Student: A phenylalanine on a loop of our target, a DUF2958 domain-containing protein, lies against the helical face of an 86-residue minibinder.

The target sequence is MKLLPKKTREELPPLYSQDGKGGKQVAYVKLFTPDSNFTYWITEGGPIQDEQGKVVDFHLFALVEGFTRELGYVSLNELEEVLGPMGLPIERDLYWKPKTLAEIAPELFKDE

The starting binder is MSLLQRAVEEAVEKKLKELPLTEEQKEKIREIVRKGGGSKDEEKVREARLEIYRFLQKEVPGLAMGLSFILFIAIHRARAAVRKAQ

Structure prediction before any mutation:
Amino acid sequence: MKLLPKKTREELPPLYSQDGKGGKQVAYVKLFTPDSNFTYWITEGGPIQDEQGKVVDFHLFALVEGFTRELGYVSLNELEEVLGPMGLPIERDLYWKPKTLAEIAPELFKDE
Amino acid sequence: MSLLQRAVEEAVEKKLKELPLTEEQKEKIREIVRKGGGSKDEEKVREARLEIYRFLQKEVPGLAMGLSFILFIAIHRARAAVRKAQ
Repeated sequence: MKLLPKKTREELPPLYSQDGKGGKQVAYVKLFTPDSNFTYWITEGGPIQDEQGKVVDFHLFALVEGFTRELGYVSLNELEEVLGPMGLPIERDLYWKPKTLAEIAPELFKDE
Repeated sequence: MSLLQRAVEEAVEKKLKELPLTEEQKEKIREIVRKGGGSKDEEKVREARLEIYRFLQKEVPGLAMGLSFILFIAIHRARAAVRKAQ
């Protein structure tokens, strides 16, 4: 029951690799809250290491929709640990087909 | 105070001003962030973020996940910006 299986993590572009692309960035993964209205369109991901080089998290770059629509980084550890208001975990959309951020949220990229 | 800790505290404060929380609730979140939000130890930062989440679950359970993620994004963005500058 992995939110983001190893193969999916390995296929994501590395963190920061789409910097400067704006709305042309591609979201390869969609996560959502089944008991709320948060959606995460994931464009990049990469491991986070401690000072000894040990991997301790995996961070994602995403367009996040909830109260507002915002680009930002999120932690996979946190996504796996938090629950919605009815106690339901975040889920992955298994039918998601990659789309650009401009296709998802054209209003955020209309000047591109 | 480190550059990282200062950046995180500033980013959190900008978001806190906009959130539907009491000043007492905002001050508790500031305290949690001061303890660990700018740590170089990623596990301490994660512990601080989860402490924010647990606090918000007690205080505003219907909004806890959403408000927590707004704050988490601010923390992560500030940390990523400092990391990229180095």

What surrounds that ring?

Tutor: Target Phe67 meets Leu63, Leu67 and Ile70 on binder helix 4. That helix also crosses the target's strands, while helix 3 faces an acidic patch. All structures and outcomes here come from computational prediction, with nothing measured in a laboratory.

Student: Binder Ile73, on helix 4, rests against target Val64. What does p.Ile73Val do?

Tutor: Predicted binding is reduced, and no reliable pose emerges. Valine may shorten the nonpolar contact while offering nothing in exchange.

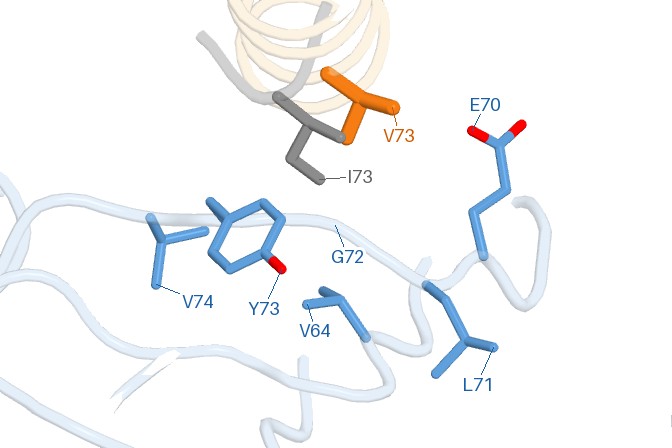
The p.Ile73Val site near target Val64 and Gly72, with the old side chain gray, the new one orange and target residues blue. Only one of the repeated predictions is pictured each time, with dashes for its possible hydrogen bonds; only those that persist from model to model count as bonds in the text.

Student: And p.Met65Ala? This helix 4 methionine touches target Thr33 and Gly84.

Tutor: It is predicted to be harmful. The binder's placement becomes uncertain, perhaps because alanine leaves too little hydrophobic bulk.

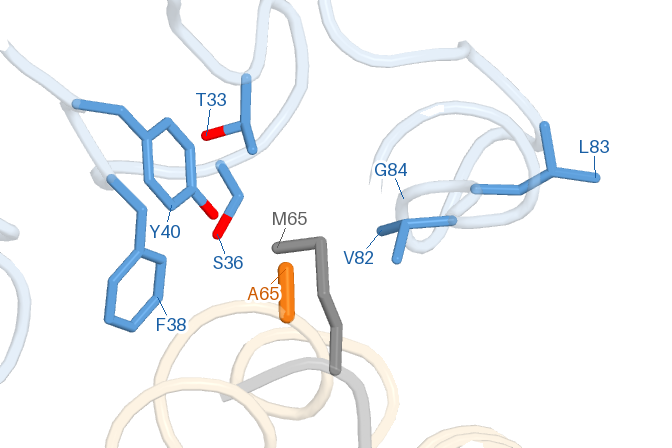
The p.Met65Ala site with target Thr33, Phe38 and Gly84.

Student: In p.Arg49Ser + p.His76Phe, the helix 3 arginine forms salt bridges with target Asp57 and Glu78. The helix 4 histidine touches target Tyr73 and Val74 and hydrogen-bonds to Glu78.

Tutor: Predicted binding is reduced, with no dependable pose. Both substitutions remove polar partners of target Glu78, so either could be responsible.

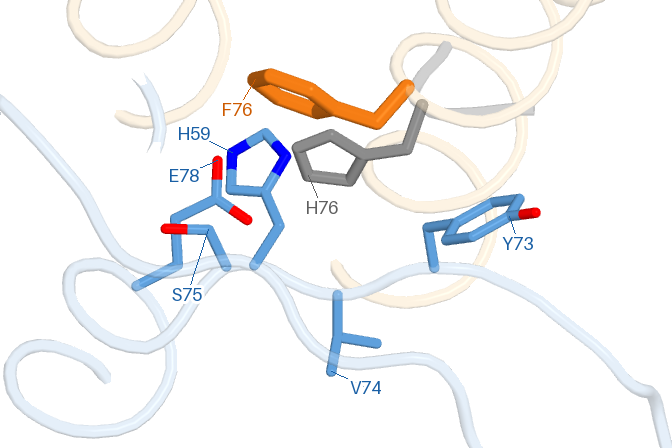
Substitution p.His76Phe, overlaid on the parent pose, with target Tyr73, Val74 and Glu78.

Student: What about p.Arg46Ile + p.Phe72Tyr? Binder Arg46 on helix 3 touches target Asn77 and pairs with Glu81, while binder Phe72 on helix 4 leans on target Glu78.

Tutor: The pair is predicted to be deleterious, and the complex is poorly defined. The lost salt bridge may matter, but so may the added hydroxyl.

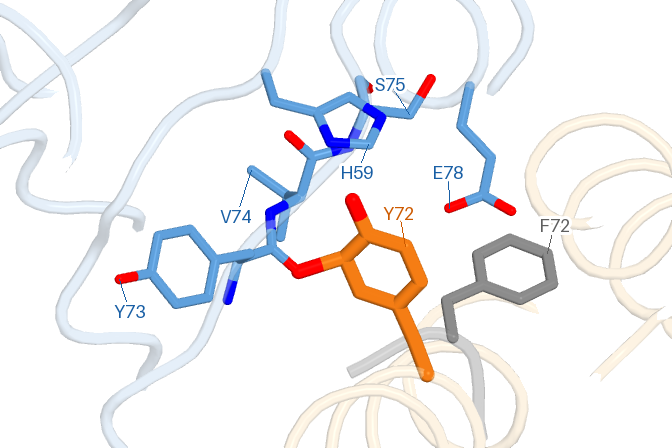
The p.Phe72Tyr site with target Val74, Ser75 and Glu78.

Student: Binder Leu50, on helix 3, lies against target Glu81. How does p.Leu50Lys fare?

Tutor: Predicted binding is reduced. Lysine beside glutamate sounds attractive, but there is no trustworthy pose to explain the result.

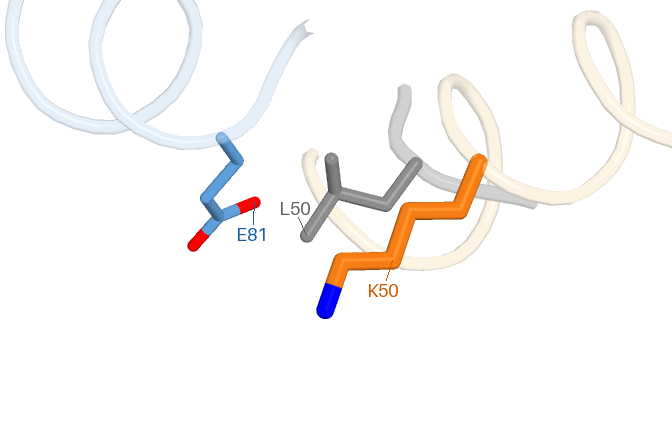
The p.Leu50Lys site beside target Glu81.

Student: Take p.Arg49His + p.Arg77Lys. Binder Arg49 bridges the target's acids, and Arg77 on helix 4 pairs with target Glu70 and hydrogen-bonds to the Leu71 backbone.

Tutor: This mutant is predicted to be harmful, and its docking is unresolved. Neither replacement reproduces arginine's reach and broad hydrogen-bonding group, which could matter at either position.

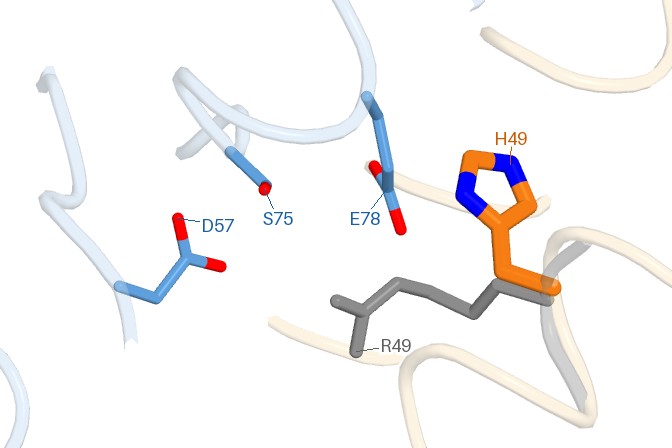
Substitution p.Arg49His, overlaid on the parent pose, with target Asp57 and Glu78.

Student: Then p.Arg49Ala + p.Gly66Pro changes the same bridging arginine and a helix 4 glycine that grazes target Phe38 and Phe67.

Tutor: Predicted binding is reduced, without a clear pose. Lost charge pairing or proline straining the helix could account for it.

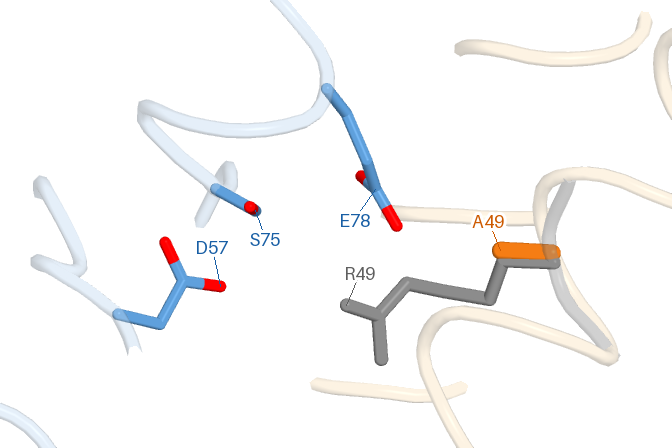
Substitution p.Arg49Ala, overlaid on the parent pose, with target Asp57 and Glu78.

Student: Binder Ala80, on helix 4, touches target Tyr73. What happens with p.Ala80His?

Tutor: Predicted binding is greatly improved, and this mutant becomes the parent sequence. Histidine nestles against target Tyr16, His59 and Tyr73, hydrogen-bonding to the first two, and binder Arg83 gains a hydrogen bond to target Tyr16. A polar ring probably suits this aromatic cluster, much of which alanine cannot reach.

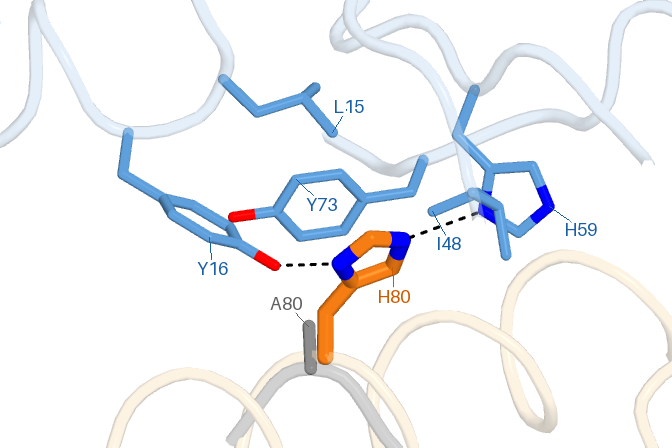
The p.Ala80His site with target Tyr16, His59 and Tyr73.

Student: Binder Arg49 still pairs with target Asp57 and Glu78. What about p.Arg49Met?

Tutor: It is predicted to be strongly deleterious, leaving no reliable pose. Methionine is long but uncharged, which suggests that this arrangement depends on the salt bridges.

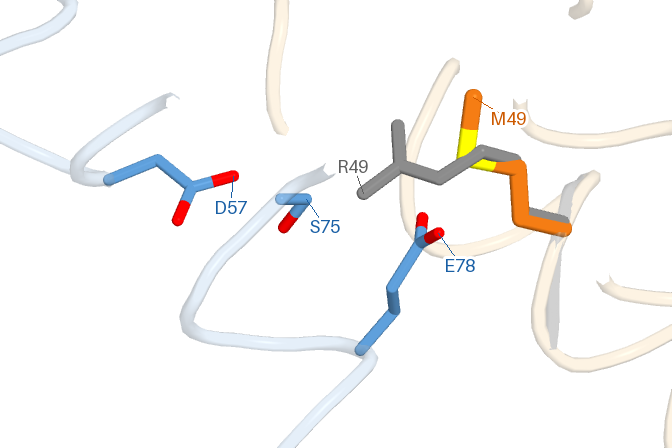
Substitution p.Arg49Met, overlaid on the parent pose, with target Asp57 and Glu78.

Student: In p.Lys40Gln + p.Phe72Asn, the binder's loop lysine only brushes target Glu51, and its phenylalanine rests on target Glu78.

Tutor: Predicted binding is sharply reduced, and placement is uncertain. Losing the ring is not necessarily the cause, since the two effects cannot be separated.

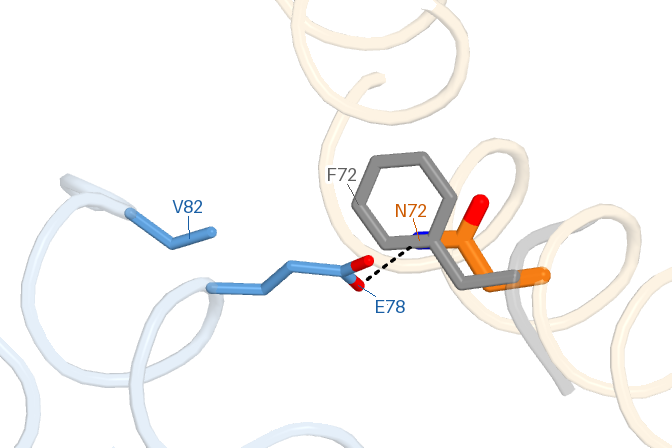
The p.Phe72Asn site with target Glu78 and Val82.

Student: Binder Glu59, on helix 3, has no consistent target contact. What does p.Glu59Ser do?

Tutor: It is predicted to be very harmful. Serine has no lasting contact either, so the interface does not explain this. A less stable helix is one possibility.

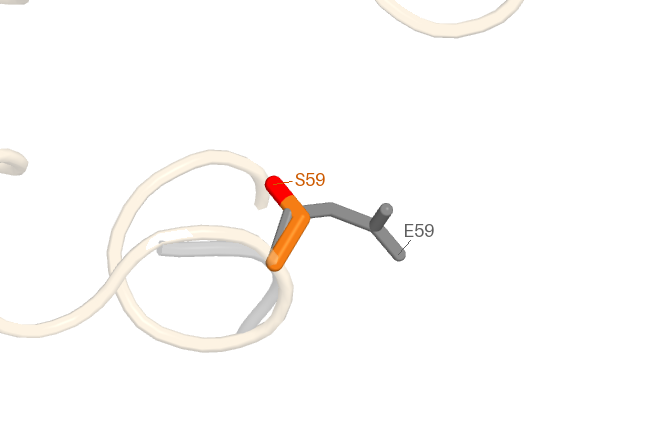
The p.Glu59Ser site, with no target residue close enough to draw.

Student: And p.Glu42Phe? This helix 3 glutamate lies against target Ile48 and Val56.

Tutor: Predicted binding is essentially unchanged, so the parent sequence stays. Phenylalanine keeps those neighbours and adds target Asp50, while binder His76 gains contact with target His59. Extra packing alone apparently adds little.

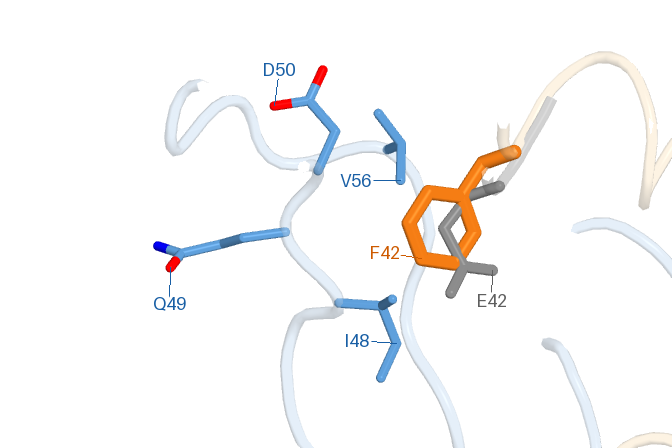
The p.Glu42Phe site with target Ile48, Asp50 and Val56.

Student: How about p.Glu42Tyr + p.Phe72Ser, changing that glutamate and the ring on target Glu78?

Tutor: Together they are predicted to be beneficial, and both enter the parent sequence. Tyrosine contacts target Ile48, Val56 and Asp57 and hydrogen-bonds to Asp57 and His59, while serine hydrogen-bonds to target Glu78. Binder His76 trades target Val74 for His59, and binder Arg83 loses its bond to target Tyr16. The new hydroxyls plausibly suit these polar neighbours.

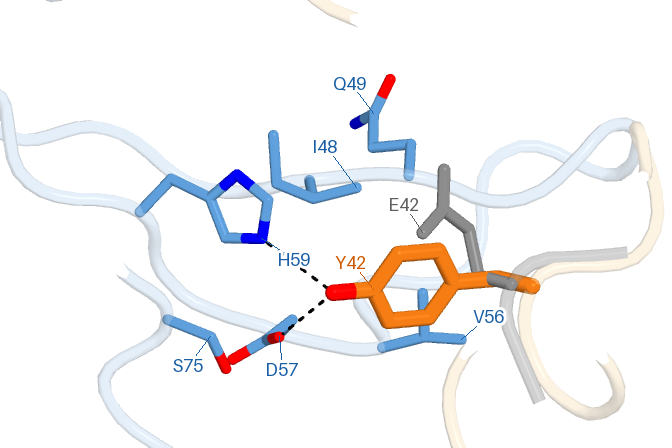
The p.Glu42Tyr site with target Ile48, Asp57 and His59.

Student: Consider p.Tyr53Trp + p.Arg83Asn. Binder Tyr53 on helix 3 touches target Val82 and hydrogen-bonds to the Leu83 backbone. Binder Arg83 on helix 4 skims target Leu15, Tyr16, Pro47 and Ile48.

Tutor: Predicted binding is greatly reduced. Tryptophan keeps target Val82 but loses the backbone bond, and asparagine makes no persistent contact. The missing hydroxyl is a plausible cause, though it is not isolated.

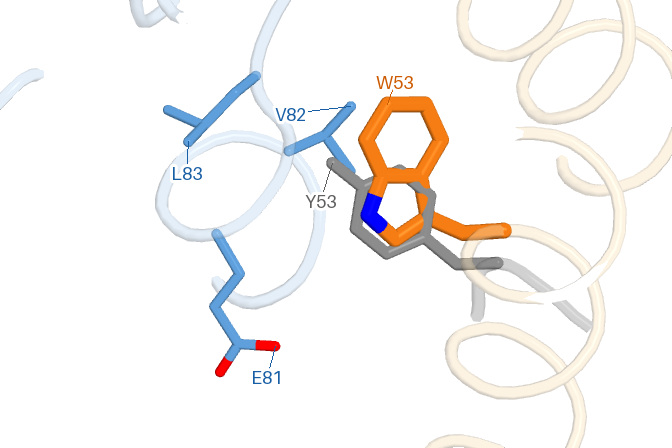
The p.Tyr53Trp site with target Glu81, Val82 and Leu83.

Student: What does p.Tyr42Glu do, given the tyrosine's bonds to target Asp57 and His59?

Tutor: The reversal is predicted to be deleterious. Glutamate retains target Ile48 and Val56 but loses those bonds. Since phenylalanine was neutral earlier, tyrosine's hydroxyl probably contributes.

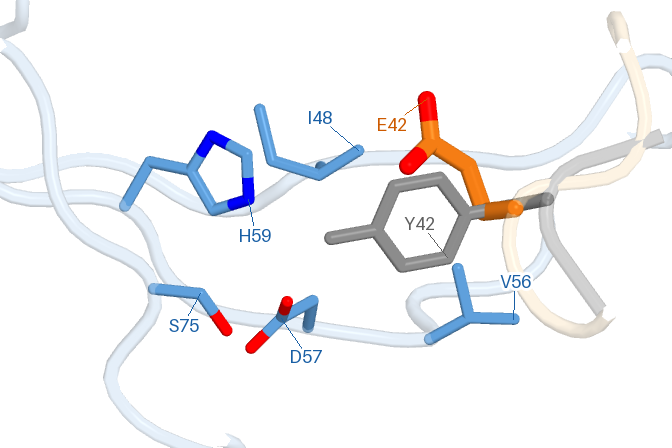
The p.Tyr42Glu site with target Val56, Asp57 and His59.

Student: Binder His80 sits among target Tyr16, His59 and Tyr73. What about p.His80Lys?

Tutor: Predicted binding is severely reduced, with no settled pose. A flexible, charged chain probably cannot match the ring's combination of shape and hydrogen bonding.

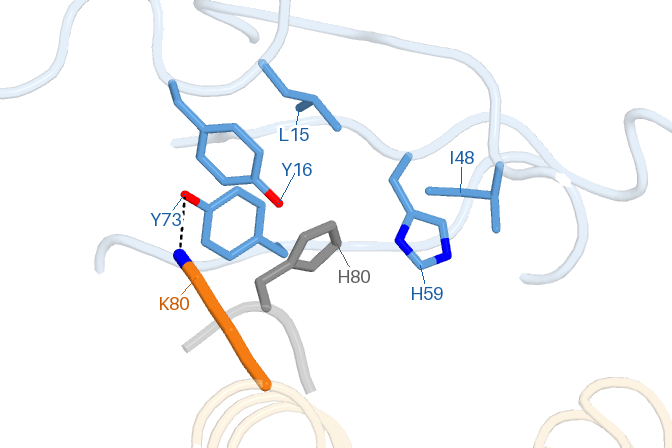
The p.His80Lys site with target Tyr16, His59 and Tyr73.

Student: In p.Tyr42Glu + p.Ile73Asp, the tyrosine again bonds to target Asp57 and His59, and the isoleucine touches target Val64 and Val74.

Tutor: Predicted binding is improved, making this the parent sequence. The pose shifts. Binder Asp73 lies against target Gly72 and hydrogen-bonds to the Tyr73 backbone, while binder Glu42 meets target Ile48, Gln49 and Asp50. Binder Arg46 and Leu50 gain contacts around the acidic patch, although binder Lys15 loses its salt bridge to target Glu70. Because p.Tyr42Glu alone is harmful, the gain points to aspartate, probably through its bond to the strand backbone.

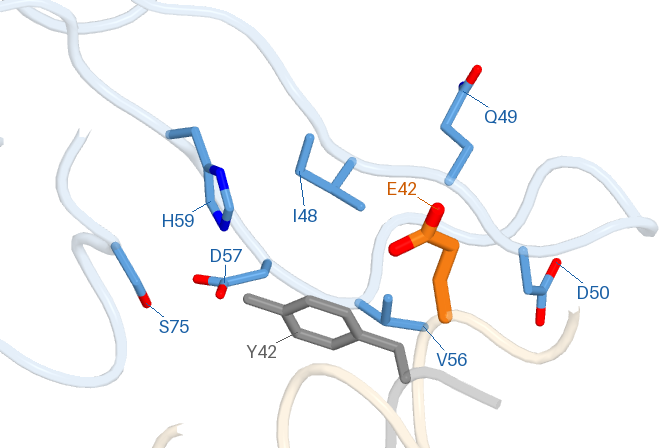
The p.Tyr42Glu site with target Ile48, Gln49 and Asp50.

Student: And p.Asp73Trp + p.His76Leu? The aspartate holds that backbone, while the histidine now hydrogen-bonds to target Tyr16 and His59 and touches Tyr73.

Tutor: This is predicted to be highly deleterious. The binder shifts again, with tryptophan against target Val64, Glu70, Leu71 and Gly72, and leucine against target His59, Tyr73, Val74 and Ser75. Both positions lose their hydrogen bonds, and salt bridges gained elsewhere apparently cannot compensate.

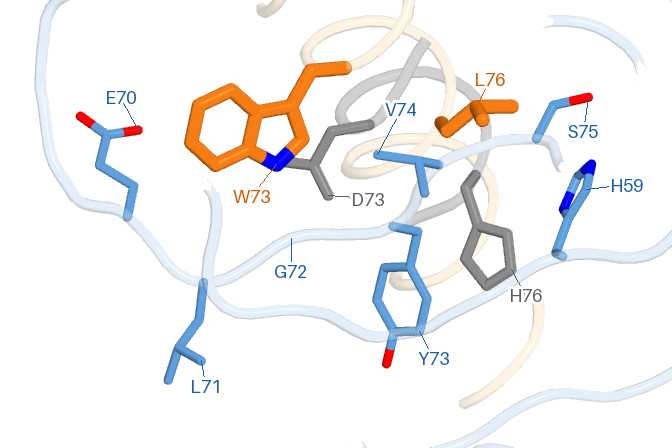
The p.Asp73Trp + p.His76Leu sites with target His59, Gly72 and Tyr73.

Student: What about p.Leu50Gly + p.Met65Ile? The leucine now touches target Asn77, Glu78 and Glu81, and the methionine target Thr33, Phe38 and Val82.

Tutor: The pair is predicted to be roughly neutral and is not carried forward. Glycine scarcely reaches target Glu81, while isoleucine keeps target Phe38 and Val82, perhaps supplying bulk that alanine lacks.

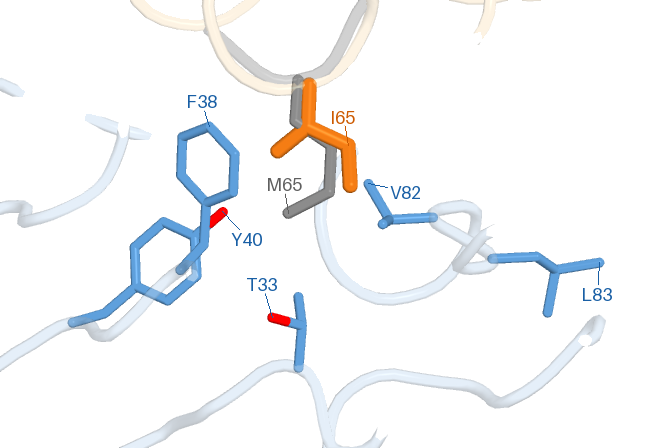
The p.Met65Ile site with target Thr33, Phe38 and Val82.

Student: Which design comes out best overall?

Tutor: The one carrying p.Phe72Ser + p.Ile73Asp + p.Ala80His. Its predicted binding is greatly improved over the start, and its interface is modelled with confidence.

Its sequence is MSLLQRAVEEAVEKKLKELPLTEEQKEKIREIVRKGGGSKDEEKVREARLEIYRFLQKEVPGLAMGLSFILSDAIHRARHAVRKAQ

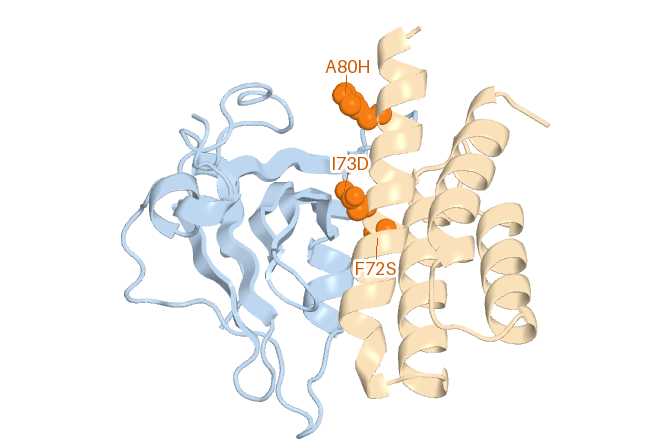
The whole final complex, with the target pale blue, the binder pale orange and side chains that differ from the start as orange spheres.

Student: So what does this target want from a binder?

Tutor: The predictions favor a helix 4 with a polar stretch and a hydrophobic one. Binder Asp73 and Arg77 hydrogen-bond to the target's strand backbone, and histidines at 76 and 80 meet the cluster of target Tyr16, His59 and Tyr73. Binder Leu63, Leu67 and Ile70 surround target Phe67, binder Phe69 covers target Val64 and Val74, and position 65 seems to need a sizeable nonpolar side chain.

On helix 3, they favor keeping Tyr53 against target Val82 and arginines near the acidic patch. Binder Arg49 resists replacement in the earlier pose, though Arg46 and Arg54 make the contacts there in the final one. The choice at binder position 42 depends on context: tyrosine helps alongside Ile73, while glutamate serves alongside Asp73.

The predictions argue against lysine at binder positions 50 and 80, alanine at 65, valine at 73 and serine at 59. They also disfavor replacing the hydrogen-bonding pair at 73 and 76 with hydrophobic bulk.